# Fitting an antibody to a charged helical surface of HPr

A protein surface that mixes acids, bases and hydrophobic side chains poses a chemical problem. A binder must cover the nonpolar patches while replacing the water it strips from nearby polar groups, and a charge that suits one neighbor may repel the next. The largely helical site considered here, on the phosphocarrier protein HPr from Mycoplasmatota, is such a surface. All structures and outcomes below are computed predictions, and none rests on a binding measurement.

Target sequence: MEREFVVTNEQGIHARPATKLVQLANDFSADLDLLYKGSTVDLKSIMGVLSLGVTRGSLVVIRANGEDENEAIKQITKFFQELNN

The binder is an antibody Fv, numbered sequentially along each chain rather than by an antibody convention. Its residues are labeled heavy-chain or light-chain; unlabeled contact partners belong to HPr. Each variant is built from, and compared with, the best design so far.

Starting design: VH: DVQLQESGPSLVKPSQTLSLTCSVTGDSRSEYYWSWIRKFPGNRLEYMGYVFGPELTYYNPSLKSRISITRDTSKNQYYLDLNSVTTEDTATYYCANKNQRYWGQGTLVTVSA VL: DIVLTQSPATLSVTPGNSVSLSCRASQSVGFYLHWYQQKSHESPRLLIKYVDDLESGIPSRFSGSGSGTDFTLSINSVETEDFGMYFCQQSFGDDYTFGGGTKLEIK

Predicted starting complex, target first:
Amino acid sequence: MEREFVVTNEQGIHARPATKLVQLANDFSADLDLLYKGSTVDLKSIMGVLSLGVTRGSLVVIRANGEDENEAIKQITKFFQELNN
Amino acid sequence: DVQLQESGPSLVKPSQTLSLTCSVTGDSRSEYYWSWIRKFPGNRLEYMGYVFGPELTYYNPSLKSRISITRDTSKNQYYLDLNSVTTEDTATYYCANKNQRYWGQGTLVTVSA
Amino acid sequence: DIVLTQSPATLSVTPGNSVSLSCRASQSVGFYLHWYQQKSHESPRLLIKYVDDLESGIPSRFSGSGSGTDFTLSINSVETEDFGMYFCQQSFGDDYTFGGGTKLEIK
Repeated sequence: MEREFVVTNEQGIHARPATKLVQLANDFSADLDLLYKGSTVDLKSIMGVLSLGVTRGSLVVIRANGEDENEAIKQITKFFQELNN
Repeated sequence: DVQLQESGPSLVKPSQTLSLTCSVTGDSRSEYYWSWIRKFPGNRLEYMGYVFGPELTYYNPSLKSRISITRDTSKNQYYLDLNSVTTEDTATYYCANKNQRYWGQGTLVTVSA
Repeated sequence: DIVLTQSPATLSVTPGNSVSLSCRASQSVGFYLHWYQQKSHESPRLLIKYVDDLESGIPSRFSGSGSGTDFTLSINSVETEDFGMYFCQQSFGDDYTFGGGTKLEIK
């Protein structure tokens, strides 16, 4: 399962939202990946997520695969809604 | 499954350092949050802090100058050090993992002269 | 600090009846609100994460709702094993905080 998100907040996925996103990802057993500008990182890795430097206006793709992939995508959708609001 | 066990002294004198160990067995992936929480008399819980991976540590601002949370991945152990304790630090101390999905059984620490 | 206020402090209920427990935040915590149960002489147990995501192995009679500053834990048809303390916890702020708890006891 894949889903696209546009990041519209001023500072992008900087240290604080990156920590929240990684914490959220670690609550699910599904494999979770963050895709940005041709790079793929493990969404459960704080170092991986921070290394991407996702900025305002960026399109990212979340790829989820596992038993709880639907629940993971649901909560990740809430994360991006909160981030962008 | 993950199992956590707190160990350390049950009695500490004021002004000393409280040192506790959390031993982890089972699935011990290093990317989970390893946190310390304490429960005071009267059922108040306080989140003390966490370590996450090799790089990320958070400490409760009320404890920031006194607290250290460290790990030894080779022993699968996590440590709490709380300096300069007072009687107000008397509590049951818990370690927790996976965003508080797994908890140790807790250890009561009394701070008394 | 983000203060979480739980009410009521004590809730007496006859098994089979349903209850709702309240958690109110001093400022918005978005969806970063979690619920724990603690029975006597036991460690806390995660019930619900992120407002409404029921943890694996938790009975479906537990549910969560709310957003922003007002959150509710509902227990449909309380069973004798449900008595104990219930805590909300927020992970939105830099200082994660717990509510003061609600004691659920037999009427």

## Light-chain Asp52→Ser

Light-chain Asp52→Ser is predicted to bind worse. In CDR-L2, the aspartate forms salt bridges with HPr Lys74 and Lys78 and a hydrogen bond with Gln75. With serine, the complex cannot be modeled reliably. The lysines lie one helical turn apart, so a carboxylate can serve both, which a neutral hydroxyl presumably cannot match. The starting design stays.

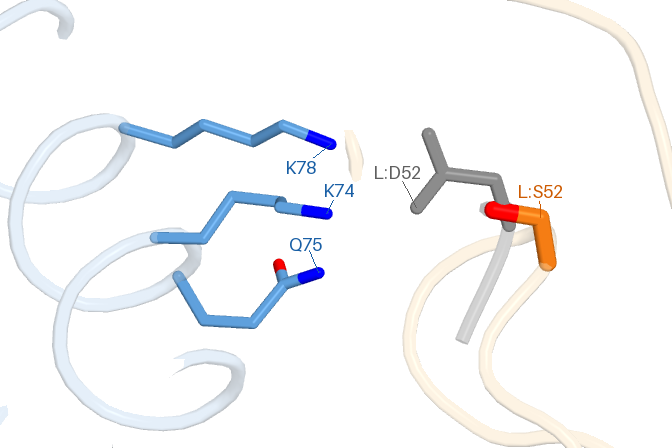
Light-chain Asp52→Ser beside Lys74, Gln75 and Lys78, with the old side chain gray, the new one orange and HPr residues blue. These views use one predicted model apiece and draw its polar contacts as dashes; the description keeps to bonds found in a majority of the models.

## Heavy-chain Tyr32→Lys and Tyr33→Asp

Together, heavy-chain Tyr32→Lys and Tyr33→Asp in CDR-H1 are predicted to be advantageous. Tyr32 only grazes HPr Asn26, and the lysine grazes Asn26 and Lys44. Tyr33 rests against Gln23 and hydrogen-bonds to the Thr19 backbone, whereas the aspartate makes no lasting contact. These contacts do not explain the gain, and neither change can be credited alone. Both are carried forward.

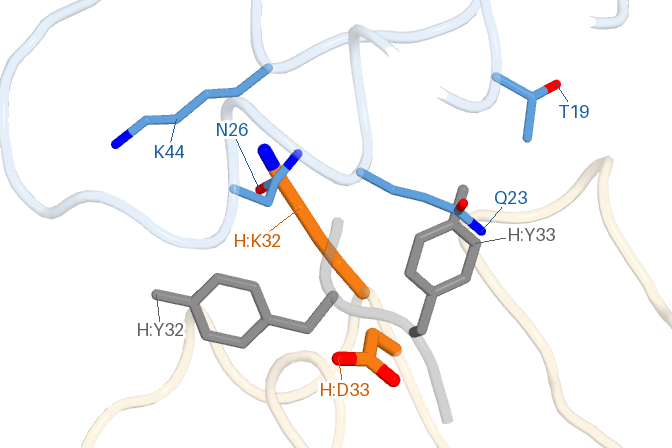
Heavy-chain Tyr32→Lys and Tyr33→Asp with HPr Thr19, Gln23, Asn26 and Lys44.

## Heavy-chain Tyr50→Trp

Heavy-chain Tyr50→Trp is predicted to be tolerated, with essentially no difference in binding. Either ring at this CDR-H2 position merely brushes HPr Gln23, so the larger one apparently finds little extra surface to cover. Elsewhere, light-chain Lys49 stops lying against Asp27. The tyrosine is retained.

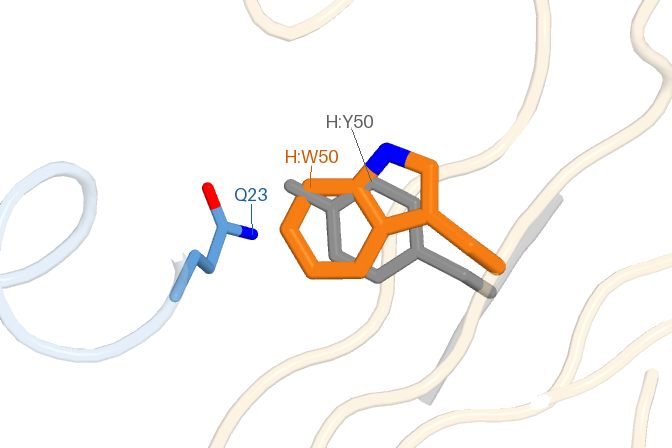
Heavy-chain Tyr50→Trp near HPr Gln23.

## Heavy-chain Asn99→Ser and light-chain Phe92→Asn

The variant combining heavy-chain Asn99→Ser and light-chain Phe92→Asn is predicted to bind better. In CDR-H3, Asn99 hydrogen-bonds to HPr Asp27 and the Gln23 backbone, while serine only skims Asp27. In CDR-L3, the Phe92 backbone hydrogen-bonds to Arg16 and Lys20, and asparagine keeps the Lys20 bond. A polar side chain may suit this basic neighborhood better than a phenyl ring, but the lost bonds leave the improvement unexplained. The pair joins the best design so far.

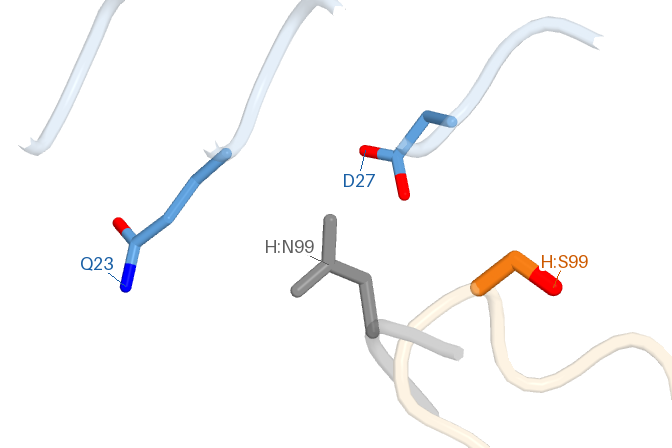
Heavy-chain Asn99→Ser with HPr Gln23 and Asp27.

## Light-chain Tyr32→Met and Tyr50→Lys

Making light-chain Tyr32→Met and Tyr50→Lys is expected to hurt greatly. Tyr32, in CDR-L1, lies against HPr Lys20. Tyr50, in CDR-L2, covers Leu24, Asp27 and Gln75 and hydrogen-bonds to Asp27. No dependable binding arrangement emerges without them. Although lysine could in principle pair with Asp27, flexible chains probably substitute poorly for broad, rigid rings. Both tyrosines stay.

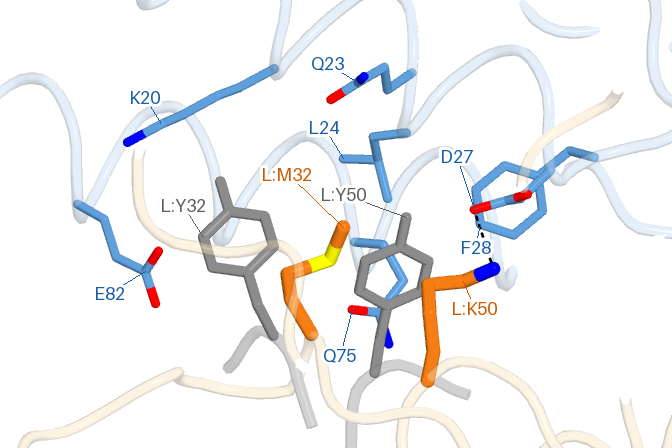
Light-chain Tyr32→Met and Tyr50→Lys among HPr residues including Lys20, Leu24, Asp27 and Gln75.

## Heavy-chain Arg29→His and Tyr50→Leu

Heavy-chain Arg29→His with Tyr50→Leu is predicted to be damaging. Neither residue at position 29, in CDR-H1, engages HPr consistently. Tyr50 by now hydrogen-bonds to Gln23, which leucine can only brush. Heavy-chain Lys98 also loses a salt bridge to Asp27, although heavy-chain Ser99 gains a hydrogen bond there. Since tryptophan is tolerated at position 50, an aromatic side chain with a donor group may be preferred, but the pair does not isolate this. Neither change is kept.

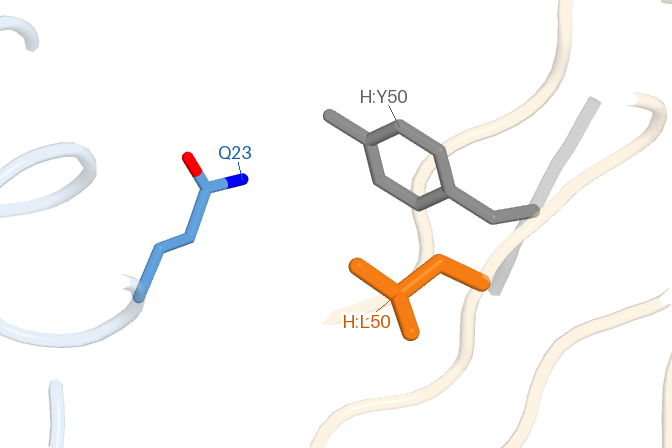
Heavy-chain Tyr50→Leu near HPr Gln23.

## Heavy-chain Asp33→Tyr

Heavy-chain Asp33→Tyr, a reversion, leaves predicted binding about the same. Where aspartate grazes HPr Asn26, tyrosine leans on it and hydrogen-bonds to the Lys44 backbone. Heavy-chain Glu55 gains a hydrogen bond to Ser45, but heavy-chain Phe52 loses its packing against Val22 and Asn26. Gains and losses seem to cancel, suggesting that this background does not depend on Asp33. The aspartate nevertheless remains.

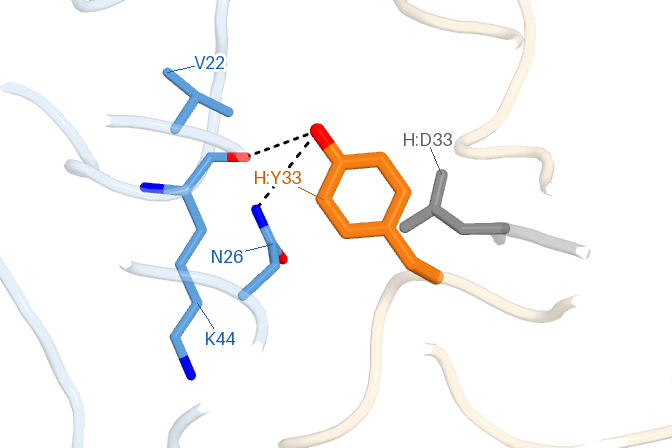
Heavy-chain Asp33→Tyr with HPr Val22, Asn26 and Lys44.

## Heavy-chain Leu56→Arg and light-chain Tyr50→Asn

With heavy-chain Leu56→Arg and light-chain Tyr50→Asn, the antibody is predicted to bind far worse. Leu56, in CDR-H2, has only a glancing contact with HPr Thr19, whereas Tyr50 spans Leu24, Asp27 and Gln75. The variant's placement on HPr is uncertain. Asparagine can hydrogen-bond but covers much less surface, making the lost ring the likelier cause, though arginine may contribute. Both changes are dropped.

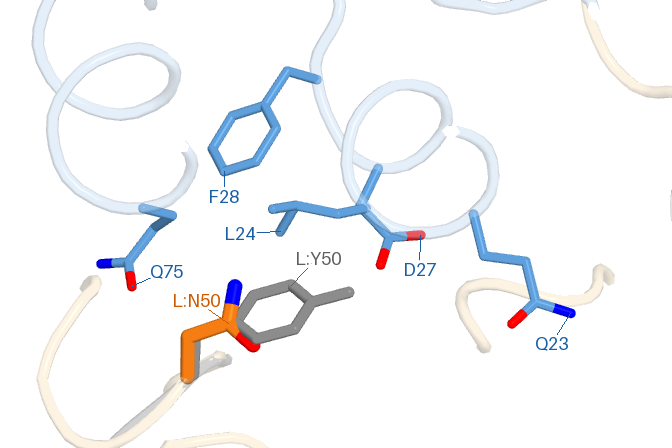
Light-chain Tyr50→Asn, laid onto the earlier design's pose, near HPr Leu24, Asp27 and Gln75.

## Heavy-chain Ser99→His and light-chain Tyr96→Ser

Pairing heavy-chain Ser99→His with light-chain Tyr96→Ser is expected to hurt. Histidine reaches farther than serine, pressing against HPr Gln23 and Asp27 and hydrogen-bonding to the latter. Light-chain Phe31 also gains contact with Leu24. However, position 96 in CDR-L3 loses its faint contact with Gln23, and the salt bridge from heavy-chain Lys98 to Asp27 disappears. Histidine may compete for that carboxylate, or Tyr96 may support the surrounding loops. The best design so far stands.

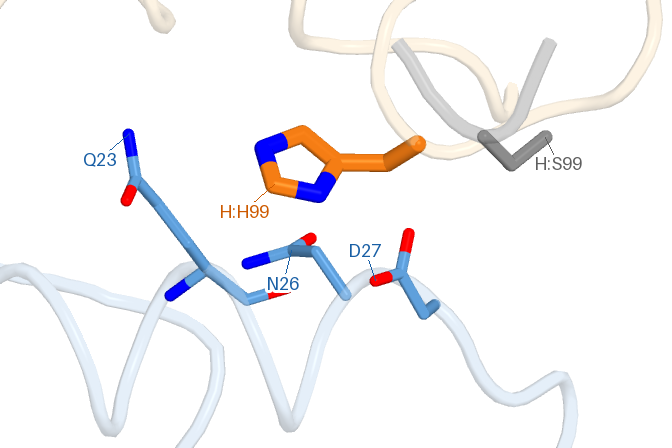
Heavy-chain Ser99→His with HPr Gln23, Asn26 and Asp27.

## Heavy-chain Phe52→Ile and light-chain Asn92→Ile

Heavy-chain Phe52→Ile plus light-chain Asn92→Ile is predicted to bind worse. The CDR-H2 phenylalanine lies across HPr Val22, Gln23 and Asn26, but isoleucine reaches only Gln23. Position 92 keeps its backbone bond to Lys20. Farther away, light-chain Asp52 loses its hydrogen bond to Gln75, and light-chain Asp53 comes close to the like-charged Glu71. Reduced coverage and repulsion are both plausible costs. Neither isoleucine is adopted.

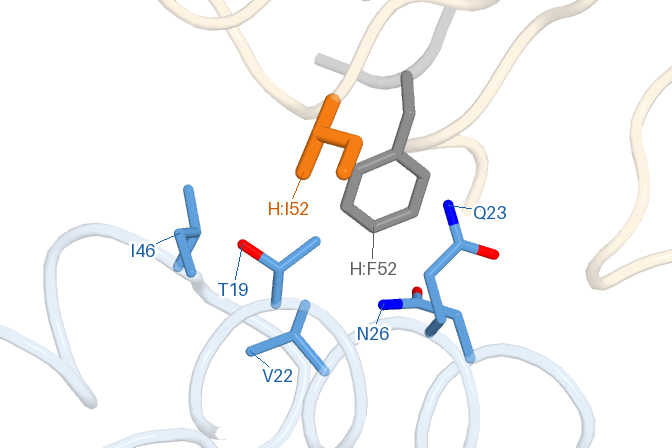
Heavy-chain Phe52→Ile among HPr residues including Val22, Gln23 and Asn26.

## Light-chain Tyr32→Glu and Tyr50→Asp

Introducing light-chain Tyr32→Glu and Tyr50→Asp is predicted to be severely damaging. The rings that cover HPr Lys20 and the Leu24 patch are gone, and modeling yields no trustworthy complex. Glutamate might complement Lys20, but aspartate would face Asp27. Because basic and neutral replacements at position 50 also accompany large losses, the missing ring is a more general explanation than charge. The tyrosines are retained.

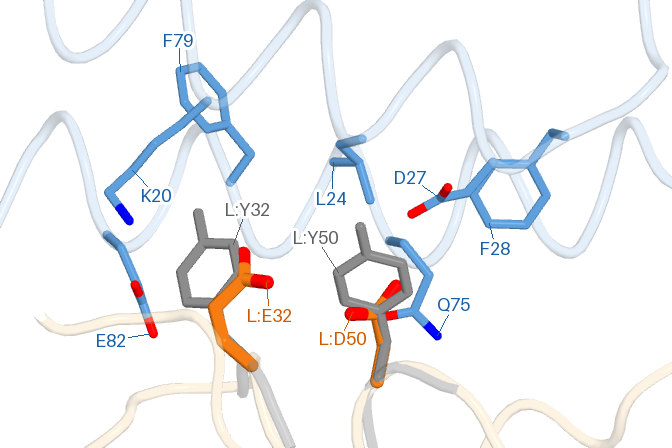
Light-chain Tyr32→Glu and Tyr50→Asp, laid onto the earlier design's pose, near HPr Lys20, Leu24, Asp27 and Glu82.

## Light-chain Asp52→Tyr

Light-chain Asp52→Tyr is predicted to bind much worse. Aspartate ties together HPr Lys74, Gln75 and Lys78, while the tyrosine variant has no reliable docking geometry. Like serine, tyrosine offers a hydroxyl without a negative charge, and its bulk may explain the larger penalty. Asp52 stays.

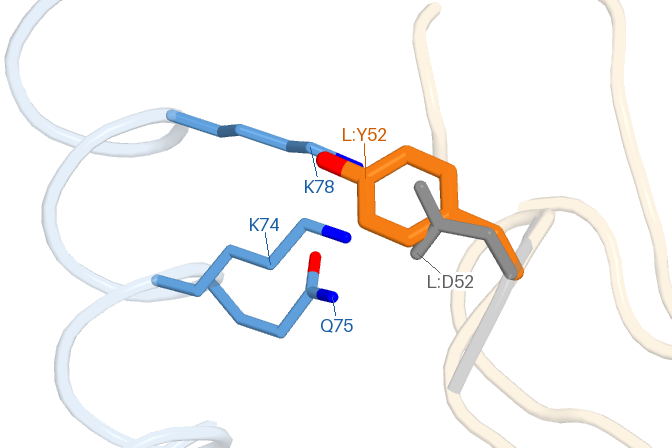
Light-chain Asp52→Tyr, laid onto the earlier design's pose, beside HPr Lys74, Gln75 and Lys78.

## Light-chain Asp53→Ser

Light-chain Asp53→Ser is expected to help greatly. This CDR-L2 aspartate sits against HPr Glu71, acid beside acid. Serine keeps that contact and hydrogen-bonds to Glu71 and Gln75. The backbone of light-chain Tyr50 gains hydrogen bonds to Gln75 and Lys78. Light-chain Lys49 trades packing against Asp27 for a bond to its backbone, while light-chain Phe31 loses contact with Glu82. Replacing a repelling charge with a small donor probably lets the loop seat better. This variant becomes the best design so far.

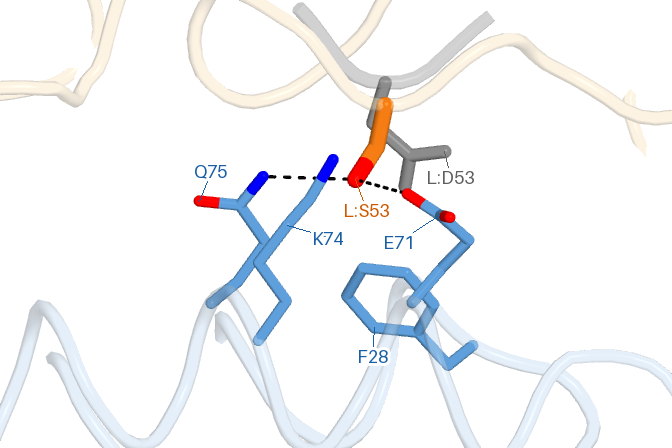
Light-chain Asp53→Ser with HPr Phe28, Glu71, Lys74 and Gln75.

## Light-chain Tyr32→Asn and Ser53→Val

For light-chain Tyr32→Asn with Ser53→Val, the prediction is far worse binding. Tyr32 now lies against HPr Lys20 and Glu82 and hydrogen-bonds to Glu82, a span asparagine is unlikely to match. Valine is uncharged but lacks a hydroxyl for Glu71 and Gln75. With no credible model of the complex, either loss could be responsible. Both changes are discarded.

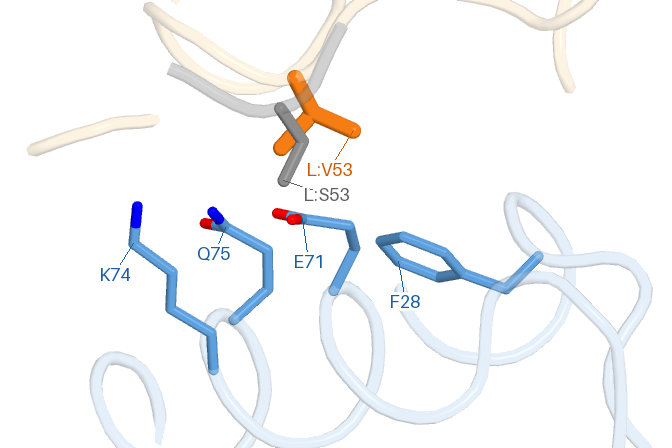
Light-chain Ser53→Val with HPr Phe28, Glu71, Lys74 and Gln75.

## Heavy-chain Asp33→Glu and light-chain Asp52→Phe

Heavy-chain Asp33→Glu alongside light-chain Asp52→Phe is predicted to be strongly damaging. Asp33 only grazes HPr Asn26, whereas Asp52 bonds with Lys74, Gln75 and Lys78. The variant's bound position is unresolved. Phenylalanine is the main suspect, since tyrosine alone at this position is predicted to hurt greatly. Neither change is kept.

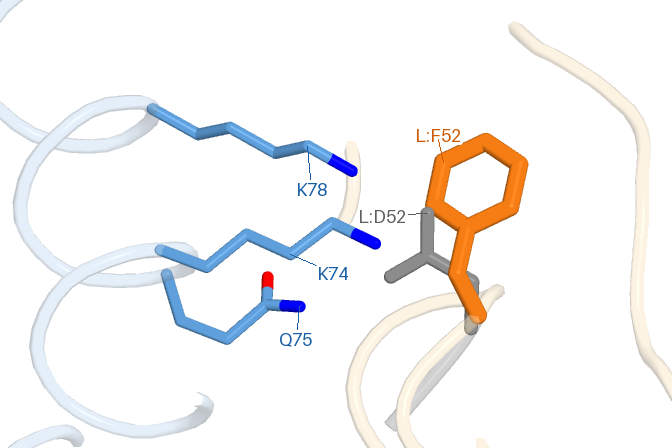
Light-chain Asp52→Phe beside HPr Lys74, Gln75 and Lys78.

## The resulting design

The best design overall carries heavy-chain Tyr32→Lys, Tyr33→Asp and Asn99→Ser, with light-chain Phe92→Asn and Asp53→Ser. It is predicted to bind far better than the starting antibody, and its interface is modeled with confidence.

Final design: VH: DVQLQESGPSLVKPSQTLSLTCSVTGDSRSEKDWSWIRKFPGNRLEYMGYVFGPELTYYNPSLKSRISITRDTSKNQYYLDLNSVTTEDTATYYCANKSQRYWGQGTLVTVSA VL: DIVLTQSPATLSVTPGNSVSLSCRASQSVGFYLHWYQQKSHESPRLLIKYVDSLESGIPSRFSGSGSGTDFTLSINSVETEDFGMYFCQQSNGDDYTFGGGTKLEIK

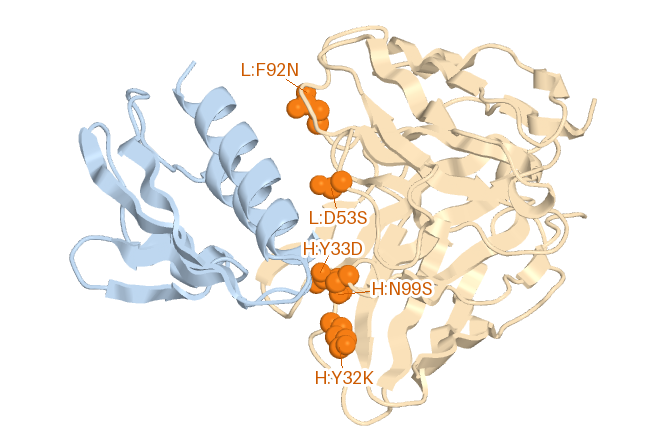
The final complex, with HPr pale blue, the antibody pale orange and side chains that differ from the start shown as orange spheres.

## What this HPr surface asks of a binder

The clearest predicted preference is for charge matched residue by residue. Light-chain position 52 favors aspartate facing HPr Lys74 and Lys78, while adjacent position 53 favors a small neutral donor facing Glu71 and Gln75.

The predictions also favor aromatic coverage, though this evidence comes largely from paired changes: light-chain Tyr50 over Leu24, Asp27, Phe28 and Gln75, light-chain Tyr32 between Lys20 and Glu82, and heavy-chain Phe52 across Val22, Gln23 and Asn26. Heavy-chain position 50, near Gln23, accepts tyrosine or tryptophan. Light-chain Asn92 supplies hydrogen bonds to Lys20. Light-chain Phe31 against Phe79, light-chain Lys49 against Phe28 and heavy-chain Glu55 against Ile46 and Met47 complete the modeled interface, but are never varied.

The predictions argue against neutralizing light-chain Asp52, placing an acid beside Glu71, or exchanging the interface rings for nonaromatic side chains. Extra contacts from heavy-chain positions 33 and 99 bring no predicted gain in these variants, so each new contact is best weighed against those lost around it.